# Antibody mutations at the surface of an Enterovirga lipocalin-like protein

The binder, an antibody Fv, covers a surface where strands rich in aromatic and aliphatic side chains meet loops bearing several acidic ones. The target is a lipocalin-like protein from Enterovirga, possibly a single domain of it.

Target: MANHDLADHDLTGIWQGLYSYEGIGPHVGFTATLLETGGALYGMTHEREPWAGSSDLEASLSGLRSGQAVVFTKAYSVQDEAHPPIAYDGTVSADGTEIEGTWMLSTLHRETMSGRFLMSRPERRAVERERALAERR

Starting Fv: VH: EVQLVESGGGLVQPGGSLRLSCAASGFKLSSFIMHWVRQSPGKGLEWVARINARKGDTRYADSVKGRFTISADTSKNTAYLQMNSLRAEDTAIYYCSRMGHVFIGGLPYWGQGTLVTVSS VL: DIQMTQSPILLSASVGDRVTITCRASQDVDSYLAWYQQRTNGSPRLLIYSAAVLASGVPSRFSGSRSGTDFTLTISSLQPEDIADYYCQQYRDDPLTFGAGTKVEIK

Modelled complex:
């Protein structure tokens, strides 16, 4: 597969994410900051709790990348029964600008659910062009 | 496995007080937002109050502000609704309910309800 | 406050019929809309949340949909055990508000 010159398929950086439930489109946005090193993925996410009584939620990500496949777990900092860890299973696009896949959770009461997610970042050429312009003053 | 049991309802005169209890089992009450919802023939289902015991956050319907207080005792795994200055329009079946997990919205768990009758 | 206008108030149908109940929010609630079933002498039971997601243990004949601020609950083939009152409820903003309910009966 063609290597992307942002550190050769490096997923390190800031990503904009959306997740959705089965039967409805994307409804909840989040931001993610990823660090990829040696096939390991780490990160932090930020999202707003999606309903009445809303507050900001932070979570950590940890997982692995193998080729274009990524698998990671999202763990909310709140660490209680209402915020179980969430499993993500995704595929990185050929140009390294998108990660798309499924999420799944299970509760202590054996409730399960799943949905889809998309994470994206600007195309590398556009970022490099803007950086070059900024350097010219 | 999740169970919610309301108690404390009864007959009371206008201006009186009652304290409702919601004994929870099968989960830690401190992990979830808890609600009181009432149901009457005249107004149907009406949300009353919510509490996040972990954050200490409470909210009330305008119709009960200043008269009702929601609270929780996490050591007893029990939520409460203190109802003061009761009025005839407060007559209803009172349910406690637990909000879902982070991705599971709505009110998936309800108790069987306790009847409050406010009448001379 | 966000008002939830539910219709019809009474729905009579035969076993096997497709039944549709509608609910309109007075303001945008995104998809933060739930449907409840309540049988005689019972507590409300969550059927649908997030406009279209089936709650755990709910039969697949129940479905929900959204078009803007209009929401529908559909029972694809009415069964005798579906005789109940049905309520919509928004949970986007405080105060949480319910529709007035729809009584479903077998004719």
């Amino acid at each position: 597969m063609a290597n992307h010159d942002l550190a050769d398929h490096d997923l390190t950086g800031i990503w904009q994410g959306l997740y959705s439930y089965e039967g409805i489109g994307p409804h909840v946005g989040f931001t993610a900051t990823l660090l990829e090193t040696g096939g390991a993925l780490y990160g932090m996410t930020h999202e707003r709790e999606p309903w009445a009584g809303s507050s900001d939620l932070e979570a950590s990500l940890s997982g692995l990348r193998s080729g274009q496949a990524v698998v990671f777990t999202k763990a909310y900092s709140v660490q209680d029964e209402a915020h179980p860890p969430i499993a993500y299973d995704g595929t990185v696009s050929a140009d390294g600008t998108e990660i798309e896949g499924t999420w799944m959770l299970s509760t202590l009461h054996r409730e399960t659910m799943s949905g889809r997610f998309l994470m994206s970042r600007p195309e590398r050429r556009a970022v490099e062009r803007e950086r070059a312009l900024a350097e010219r003053r | 496995e999740v169970q919610l049991v309301e108690s404390g309802g009864g007959l009371v005169q206008p201006g009186g007080s009652l304290r409702l209890s919601c004994a929870a089992s099968g989960f830690k009450l401190s992990s979830f937002i808890m609600h009181w919802v009432r149901q009457s023939p005249g107004k149907g289902l009406e949300w009353v109050a919510r509490i996040n015991a972990r954050k200490g956050d409470t909210r009330y319907a305008d119709s009960v502000k200043g008269r009702f207080t929601i609270s929780a005792d996490t050591s007893k795994n029990t939520a409460y609704l203190q109802m003061n200055s009761l009025r005839a329009e407060d007559t209803a079946i009172y349910y406690c309910s637990r909000m879902g997990h982070v991705f599971i919205g709505g009110l998936p768990y309800w108790g069987q309800g306790t009847l409050v009758t406010v009448s001379s | 406050d966000i008002q939830m206008t539910q219709s019809p108030i009474l729905l009579s149908a035969s076993v096997g019929d497709r039944v549709t109940i509608t609910c309109r929010a007075s303001q945008d609630v995104d998809s933060y809309l739930a449907w409840y079933q309540q049988r005689t002498n019972g507590s409300p039971r969550l059927l649908i949340y997030s406009a279209a997601v089936l709650a755990s243990g709910v039969p697949s004949r129940f479905s929900g949909s959204r078009s803007g601020t209009d929401f529908t609950l559909t029972i694809s083939s009415l069964q005798p055990e579906d005789i109940a009152d049905y309520y919509c409820q928004q949970y986007r903003d405080d105060p949480l508000t319910f529709g007035a309910g729809t009584k479903v009966e077998i004719k």

Numbering runs sequentially along each chain. At the start, CDR-H3 reaches the target's strands around Y19, W103 and L105, CDR-H1 lies along its D80–A82 loop, and VL meets its P50–A52 loop.

All structures and effects here are computed, and none is confirmed by experiment. Each mutant is built on and compared with the template, the best design so far.

## VH R50S

The modeled complex suggests that VH R50S loosens binding. The CDR-H2 arginine only grazes target A52 and G53, and serine makes no lasting contact. Hydrogen bonds from VH H101 to target E111 and from VL R92 to target A52 disappear, so the arginine may support the interface indirectly.

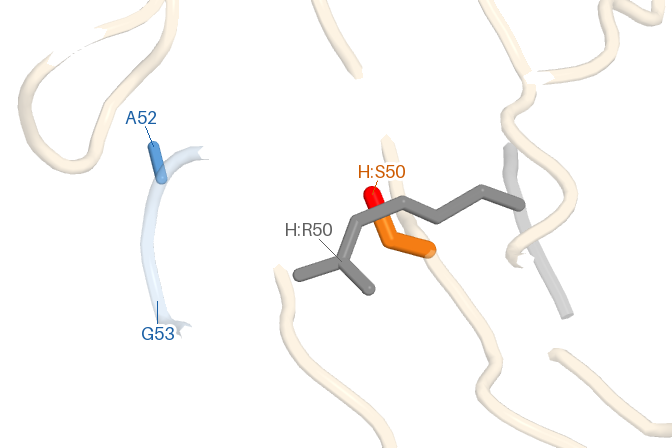
VH R50S beside target A52 and G53, with the old side chain gray, the new one orange and target residues blue. In every panel, a dashed line is a polar contact in that particular model; the text goes by what most predictions agree on, which may be fewer bonds.

## VH F27Y / VL L96F

In CDR-H1 and CDR-L3, VH F27Y / VL L96F is predicted to weaken binding. Both enlarge side chains that hardly reach the target. VH Y27 still brushes target E81 but leaves H109, and VL F96 loses a faint contact with target A52. The bond from VH H101 to target E111 goes too, with neither mutation singled out.

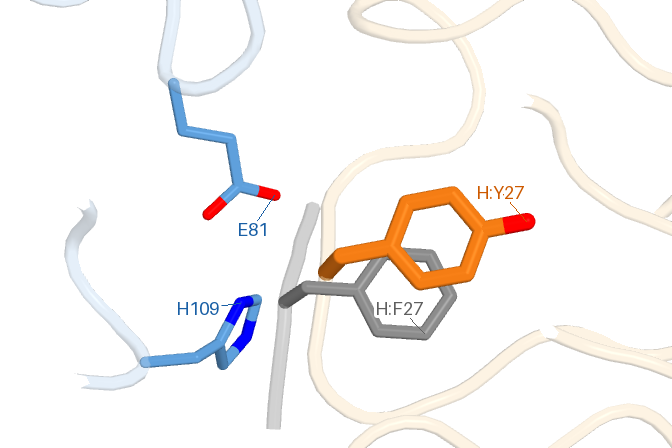
VH F27Y with target E81 and H109.

## VH S31R/R98Y

Introduce VH S31R/R98Y and predicted binding declines sharply. In the template, VH S31 rests against target D80 and VH R98 skims target H109. Arginine might seem suited to the acidic loop, but the mutant has no reliable modeled placement, so contacts cannot explain the loss.

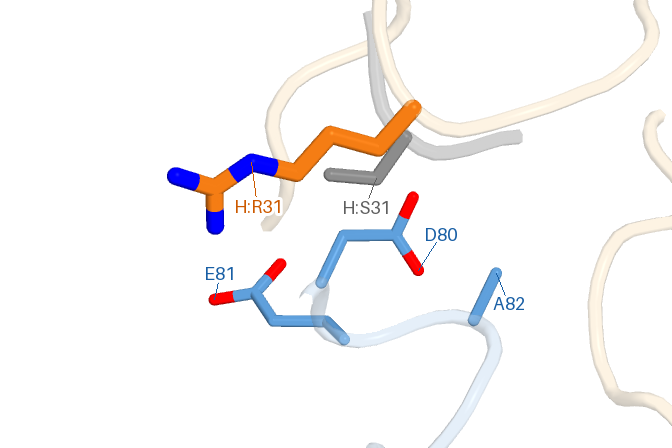
VH S31R with target D80, E81 and A82.

## VH H101W / VL R92I

Modeling suggests that VH H101W / VL R92I loosens binding. The CDR-H3 histidine hydrogen-bonds to target E111 and the backbone of target E81. Tryptophan lies against target E81, A82, P84 and T107 but makes neither bond, while VL I92 loses the backbone pairing with target A52. Trading polar bonds for bulk may be the cost, at either site.

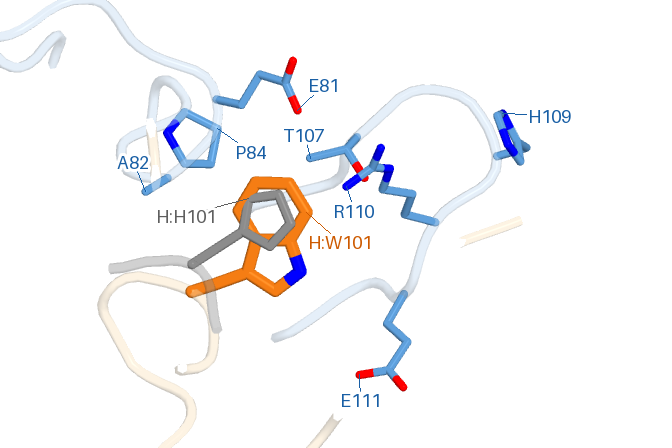
VH H101W among target E81, A82, P84, T107 and E111.

## VH F103K

The CDR-H3 mutation VH F103K strengthens predicted binding. Phenylalanine sits in a hydrophobic pocket of target Y19, Y21, I86, W103, L105 and M113. Lysine keeps contact with Y19, W103, L105 and M113, retains the backbone bond to Y21, and adds a hydrogen bond to Y19.

Its methylene groups plausibly satisfy the nonpolar walls while its amine reaches a polar partner unavailable to phenylalanine. VH H101 also gains contact with target L105, though it loses its bond to target E81. This mutant becomes the template.

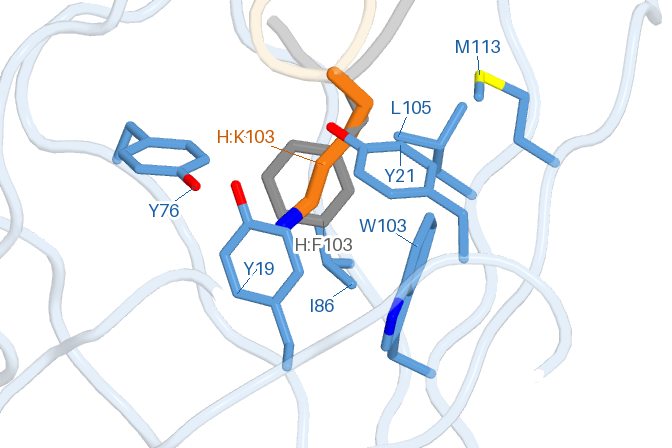
VH F103K among target Y19, Y21, I86, W103, L105 and M113.

## VH G26S/S31F

With VH G26S/S31F comes a decline in predicted binding. VH S26 keeps the backbone bond to target H109, and VH F31 touches target D80 and E81 as serine does. Nearby, VH K28 loses its backbone bond to target E81, and VH R54 leaves target V78. Either larger residue could be shifting CDR-H1.

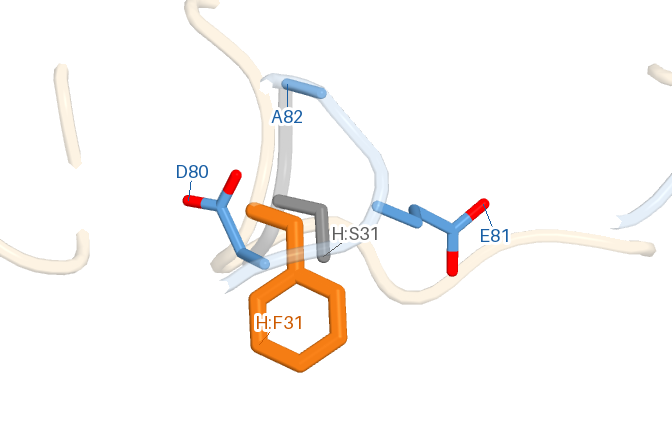
VH S31F with target D80, E81 and A82.

## VH G100Y / VL S50T

The model suggests that VH G100Y / VL S50T greatly loosens binding. In the template, VH G100 just reaches target W51 and VL S50 lies against target P26. The mutant cannot be placed with confidence. Tyrosine could crowd or reshape CDR-H3, but the threonine's share is unknown.

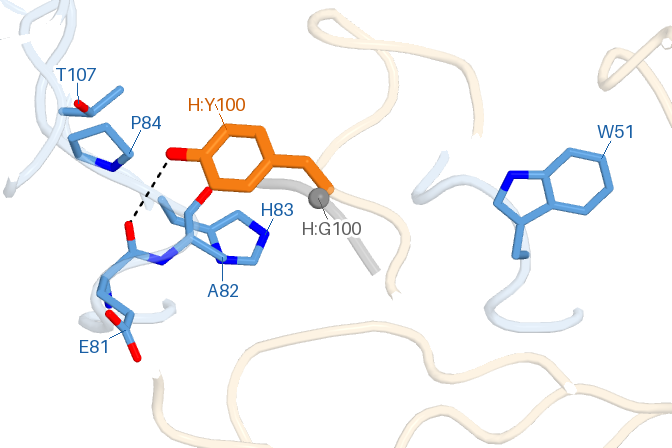
VH G100Y with target W51, E81, A82, H83, P84 and T107.

## VL R92L

In CDR-L3, VL R92L leaves predicted binding about as it is. In this template, the arginine's backbone bonds to target R48, bringing like charges together. Leucine replaces both the bond and the repulsion with simple packing against R48, and the effects may cancel. The template keeps arginine.

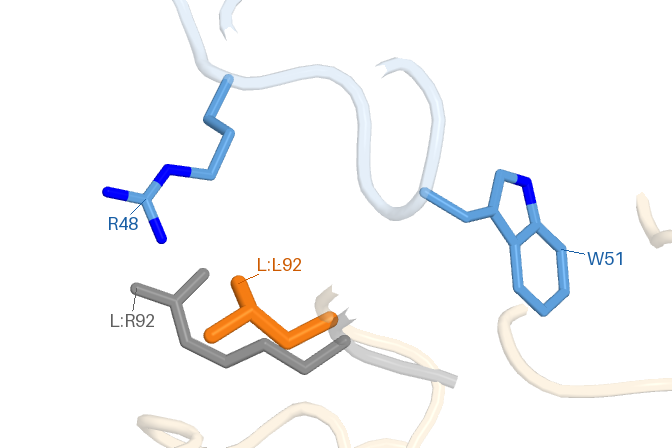
VL R92L with target R48 and W51.

## VH F32K / VL V53A

Introduce VH F32K / VL V53A and the prediction is a steep decline in binding. VH F32 normally covers target E81 and A82, and VL V53 touches target Y21. Both mutations remove hydrophobic surface, but with no dependable modeled complex, their effects cannot be separated.

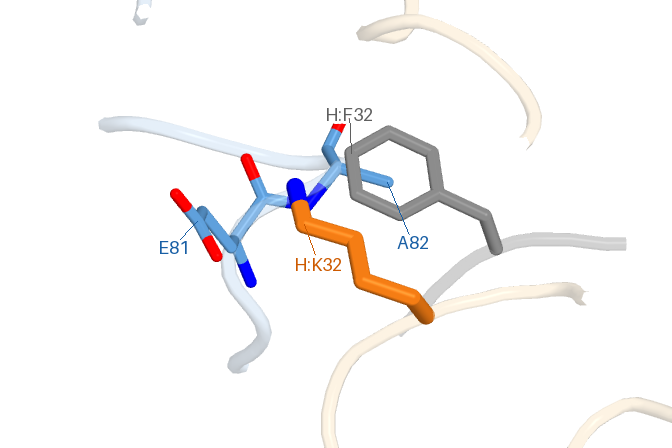
VH F32K with target E81 and A82.

## VH N52R/I104L

The modeled complex suggests that VH N52R/I104L tightens binding. Asparagine in CDR-H2 has no stable partner, whereas the longer, positive arginine forms a salt bridge with target E49. VH L104 gives up isoleucine's contact with target M113 and only brushes Y21, while VH H101 picks up M113. The salt bridge is the likeliest explanation, though it is not tested alone. Both mutations enter the template.

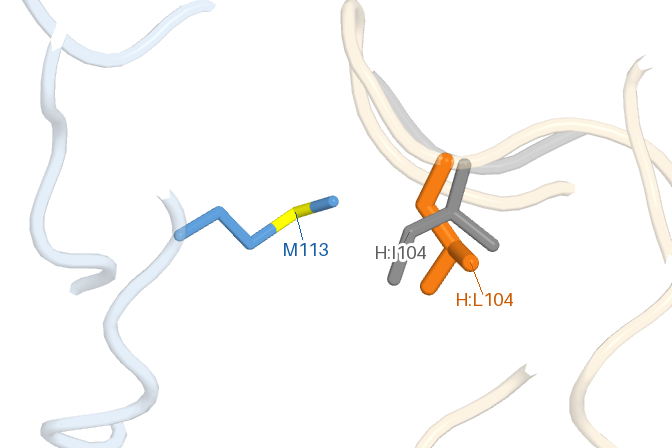
VH I104L with target M113.

## VL Y49F/R92Y

Spanning framework and CDR-L3, VL Y49F/R92Y leaves predicted binding essentially unchanged. VL F49 meets target Y21 just as tyrosine does. VL Y92 keeps the backbone bond to target R48 and replaces the charge repulsion with packing. That apparently favorable exchange brings no net gain, and neither mutation is kept here.

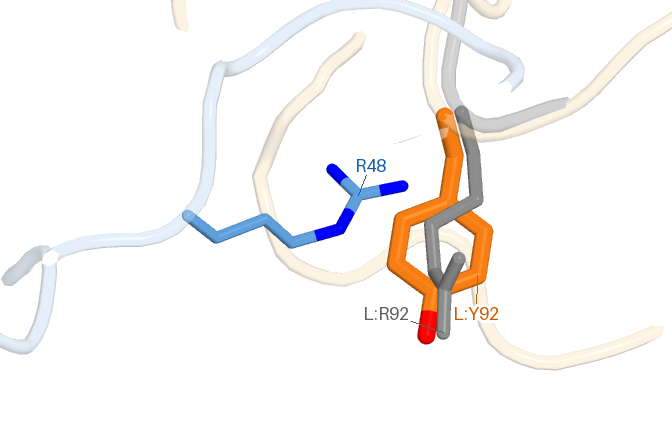
VL R92Y with target R48.

## VH K28T

Make VH K28T and there is no real shift in predicted binding. Threonine preserves the backbone bond to target E81 and hydrogen-bonds to it through the side chain, in place of lysine's packing. Neighboring VH S31 loses its bond to that residue's backbone. The lysine's charge seems dispensable, but the template stays as it is.

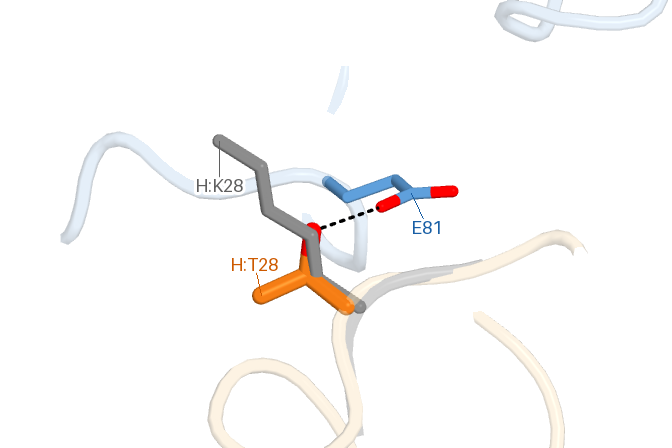
VH K28T with target E81.

## VH M99Q / VL Y49F

Modeling suggests that VH M99Q / VL Y49F tightens binding. Methionine lies against target W51, while glutamine only skims W51 and A52. VL F49, lacking tyrosine's hydroxyl, now touches target M113 as well as Y21.

Elsewhere, VH R52 gains a bond to the backbone of target G53, VH K103 regains its bond to target Y19, and VH L104 takes over target M113 from VH K103. The benefit may come from this wider resettling, and neither mutation can take sole credit. Both join the template.

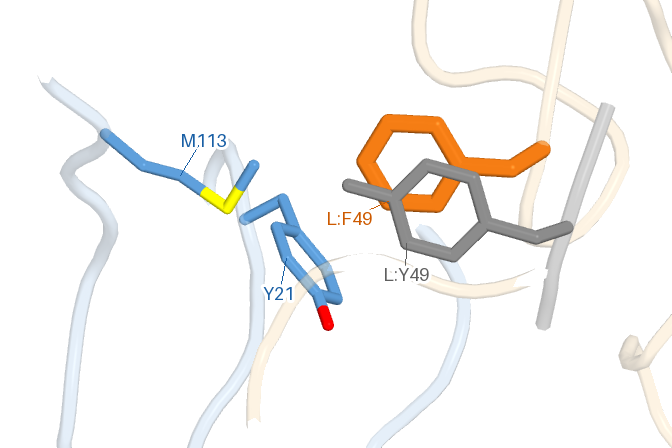
VL Y49F with target Y21 and M113.

## VL Y91M/R92Y

The CDR-L3 pair VL Y91M/R92Y leaves modeled binding much the same. VL M91 loses the ring contact with target W51 but keeps the backbone pairing with target A52. VL Y92 loses arginine's own backbone bond to A52 and finds no regular partner. These side chains appear replaceable together, though the pair is not adopted.

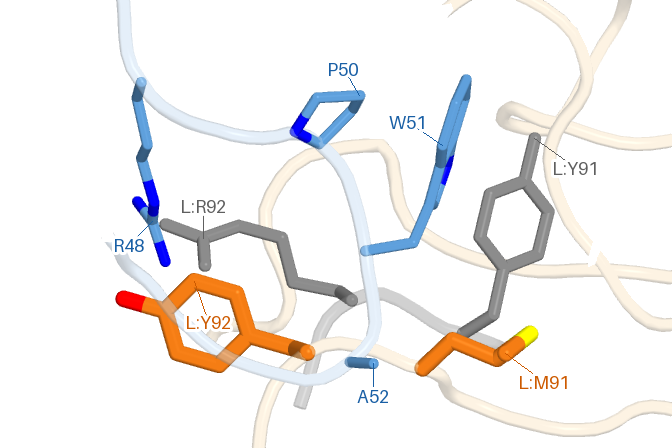
VL Y91M/R92Y with target R48, P50, W51 and A52.

## VH F32R

Introduce VH F32R and predicted binding falls sharply. Arginine still touches target E81 and A82 and even adds a salt bridge to E81. However, VH K28 and S31 both lose their hydrogen bonds to that residue. The phenyl ring probably holds CDR-H1 in a shape that a flexible, charged chain cannot, which also fits the earlier mutant containing VH F32K.

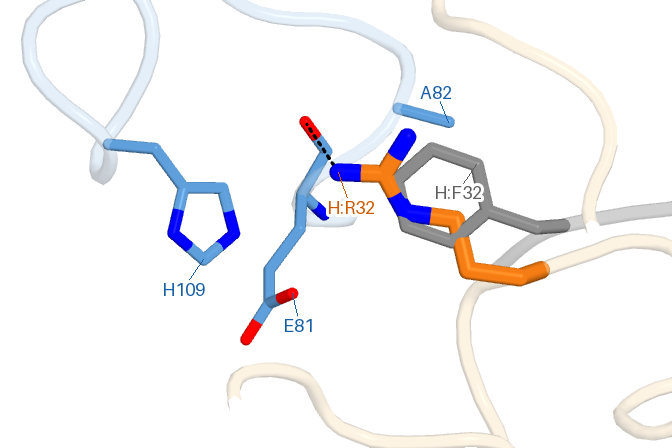
VH F32R with target E81, A82 and H109.

## VL F49Y/R92Y

The modeled complex suggests that VL F49Y/R92Y loosens binding. The restored VL Y49 still touches target Y21 and M113, while VL Y92 moves its backbone bond from target A52 to R48. VH R52 loses its bond to target G53, and VL S50 leaves target P26. Since VL R92Y is tolerated in other pairs, the returning hydroxyl is a suspect, but it is not isolated. The template is retained.

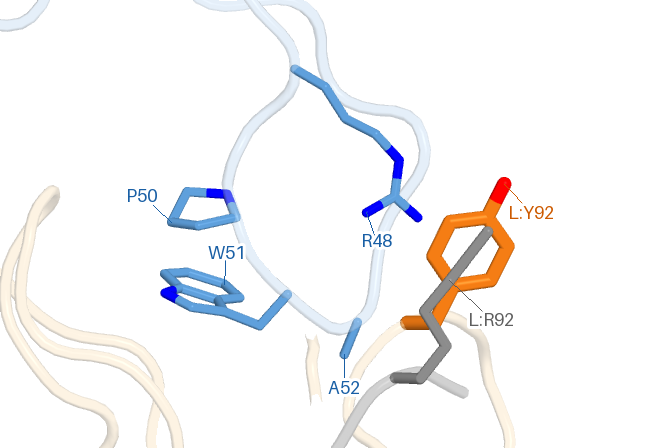
VL R92Y with target R48, P50, W51 and A52.

## The resulting design

The best design carries VH N52R/M99Q/F103K/I104L and VL Y49F. Its interface is modeled with confidence, and its predicted binding is far better than the starting Fv's.

Final Fv: VH: EVQLVESGGGLVQPGGSLRLSCAASGFKLSSFIMHWVRQSPGKGLEWVARIRARKGDTRYADSVKGRFTISADTSKNTAYLQMNSLRAEDTAIYYCSRQGHVKLGGLPYWGQGTLVTVSS VL: DIQMTQSPILLSASVGDRVTITCRASQDVDSYLAWYQQRTNGSPRLLIFSAAVLASGVPSRFSGSRSGTDFTLTISSLQPEDIADYYCQQYRDDPLTFGAGTKVEIK

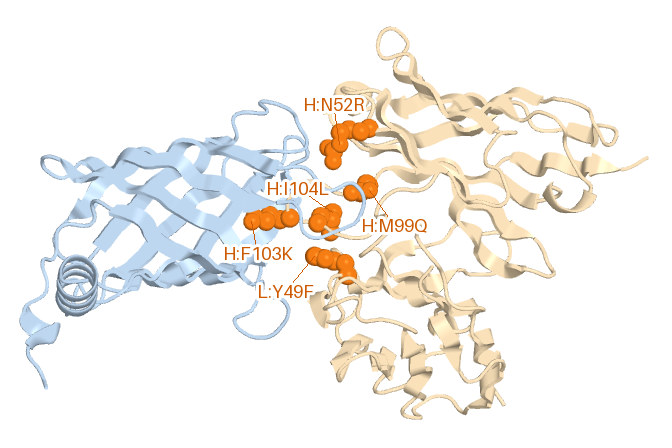
The whole final complex, with the target pale blue, the binder pale orange and side chains that differ from the start as orange spheres.

## What the target wants

The predictions favor a CDR-H3 that reaches into the target's Y19/W103/L105 pocket with a long, polar-tipped side chain, VH K103, despite the like charge of nearby target K74. Next to it, VH V102 pairs with the backbone of target A82, while VH L104 and VL F49 offer hydrophobic surface to target M113.

Around the edge, the models favor arginines at VH 52 and 54, facing target E49 and D80. They also favor phenylalanine at VH 32, with CDR-H1 hydrogen bonds to target E81 intact, and arginine at VH 50 despite its slight contact. VH 28 and VL 92 allow some variety, as does VL 91 in the pair tested.

The predictions argue against a positive residue at VH 32 and, on evidence from paired mutations only, against added bulk at VH 31, 100 and 101. A new salt bridge appears not to help when it costs the hydrogen bonds around it.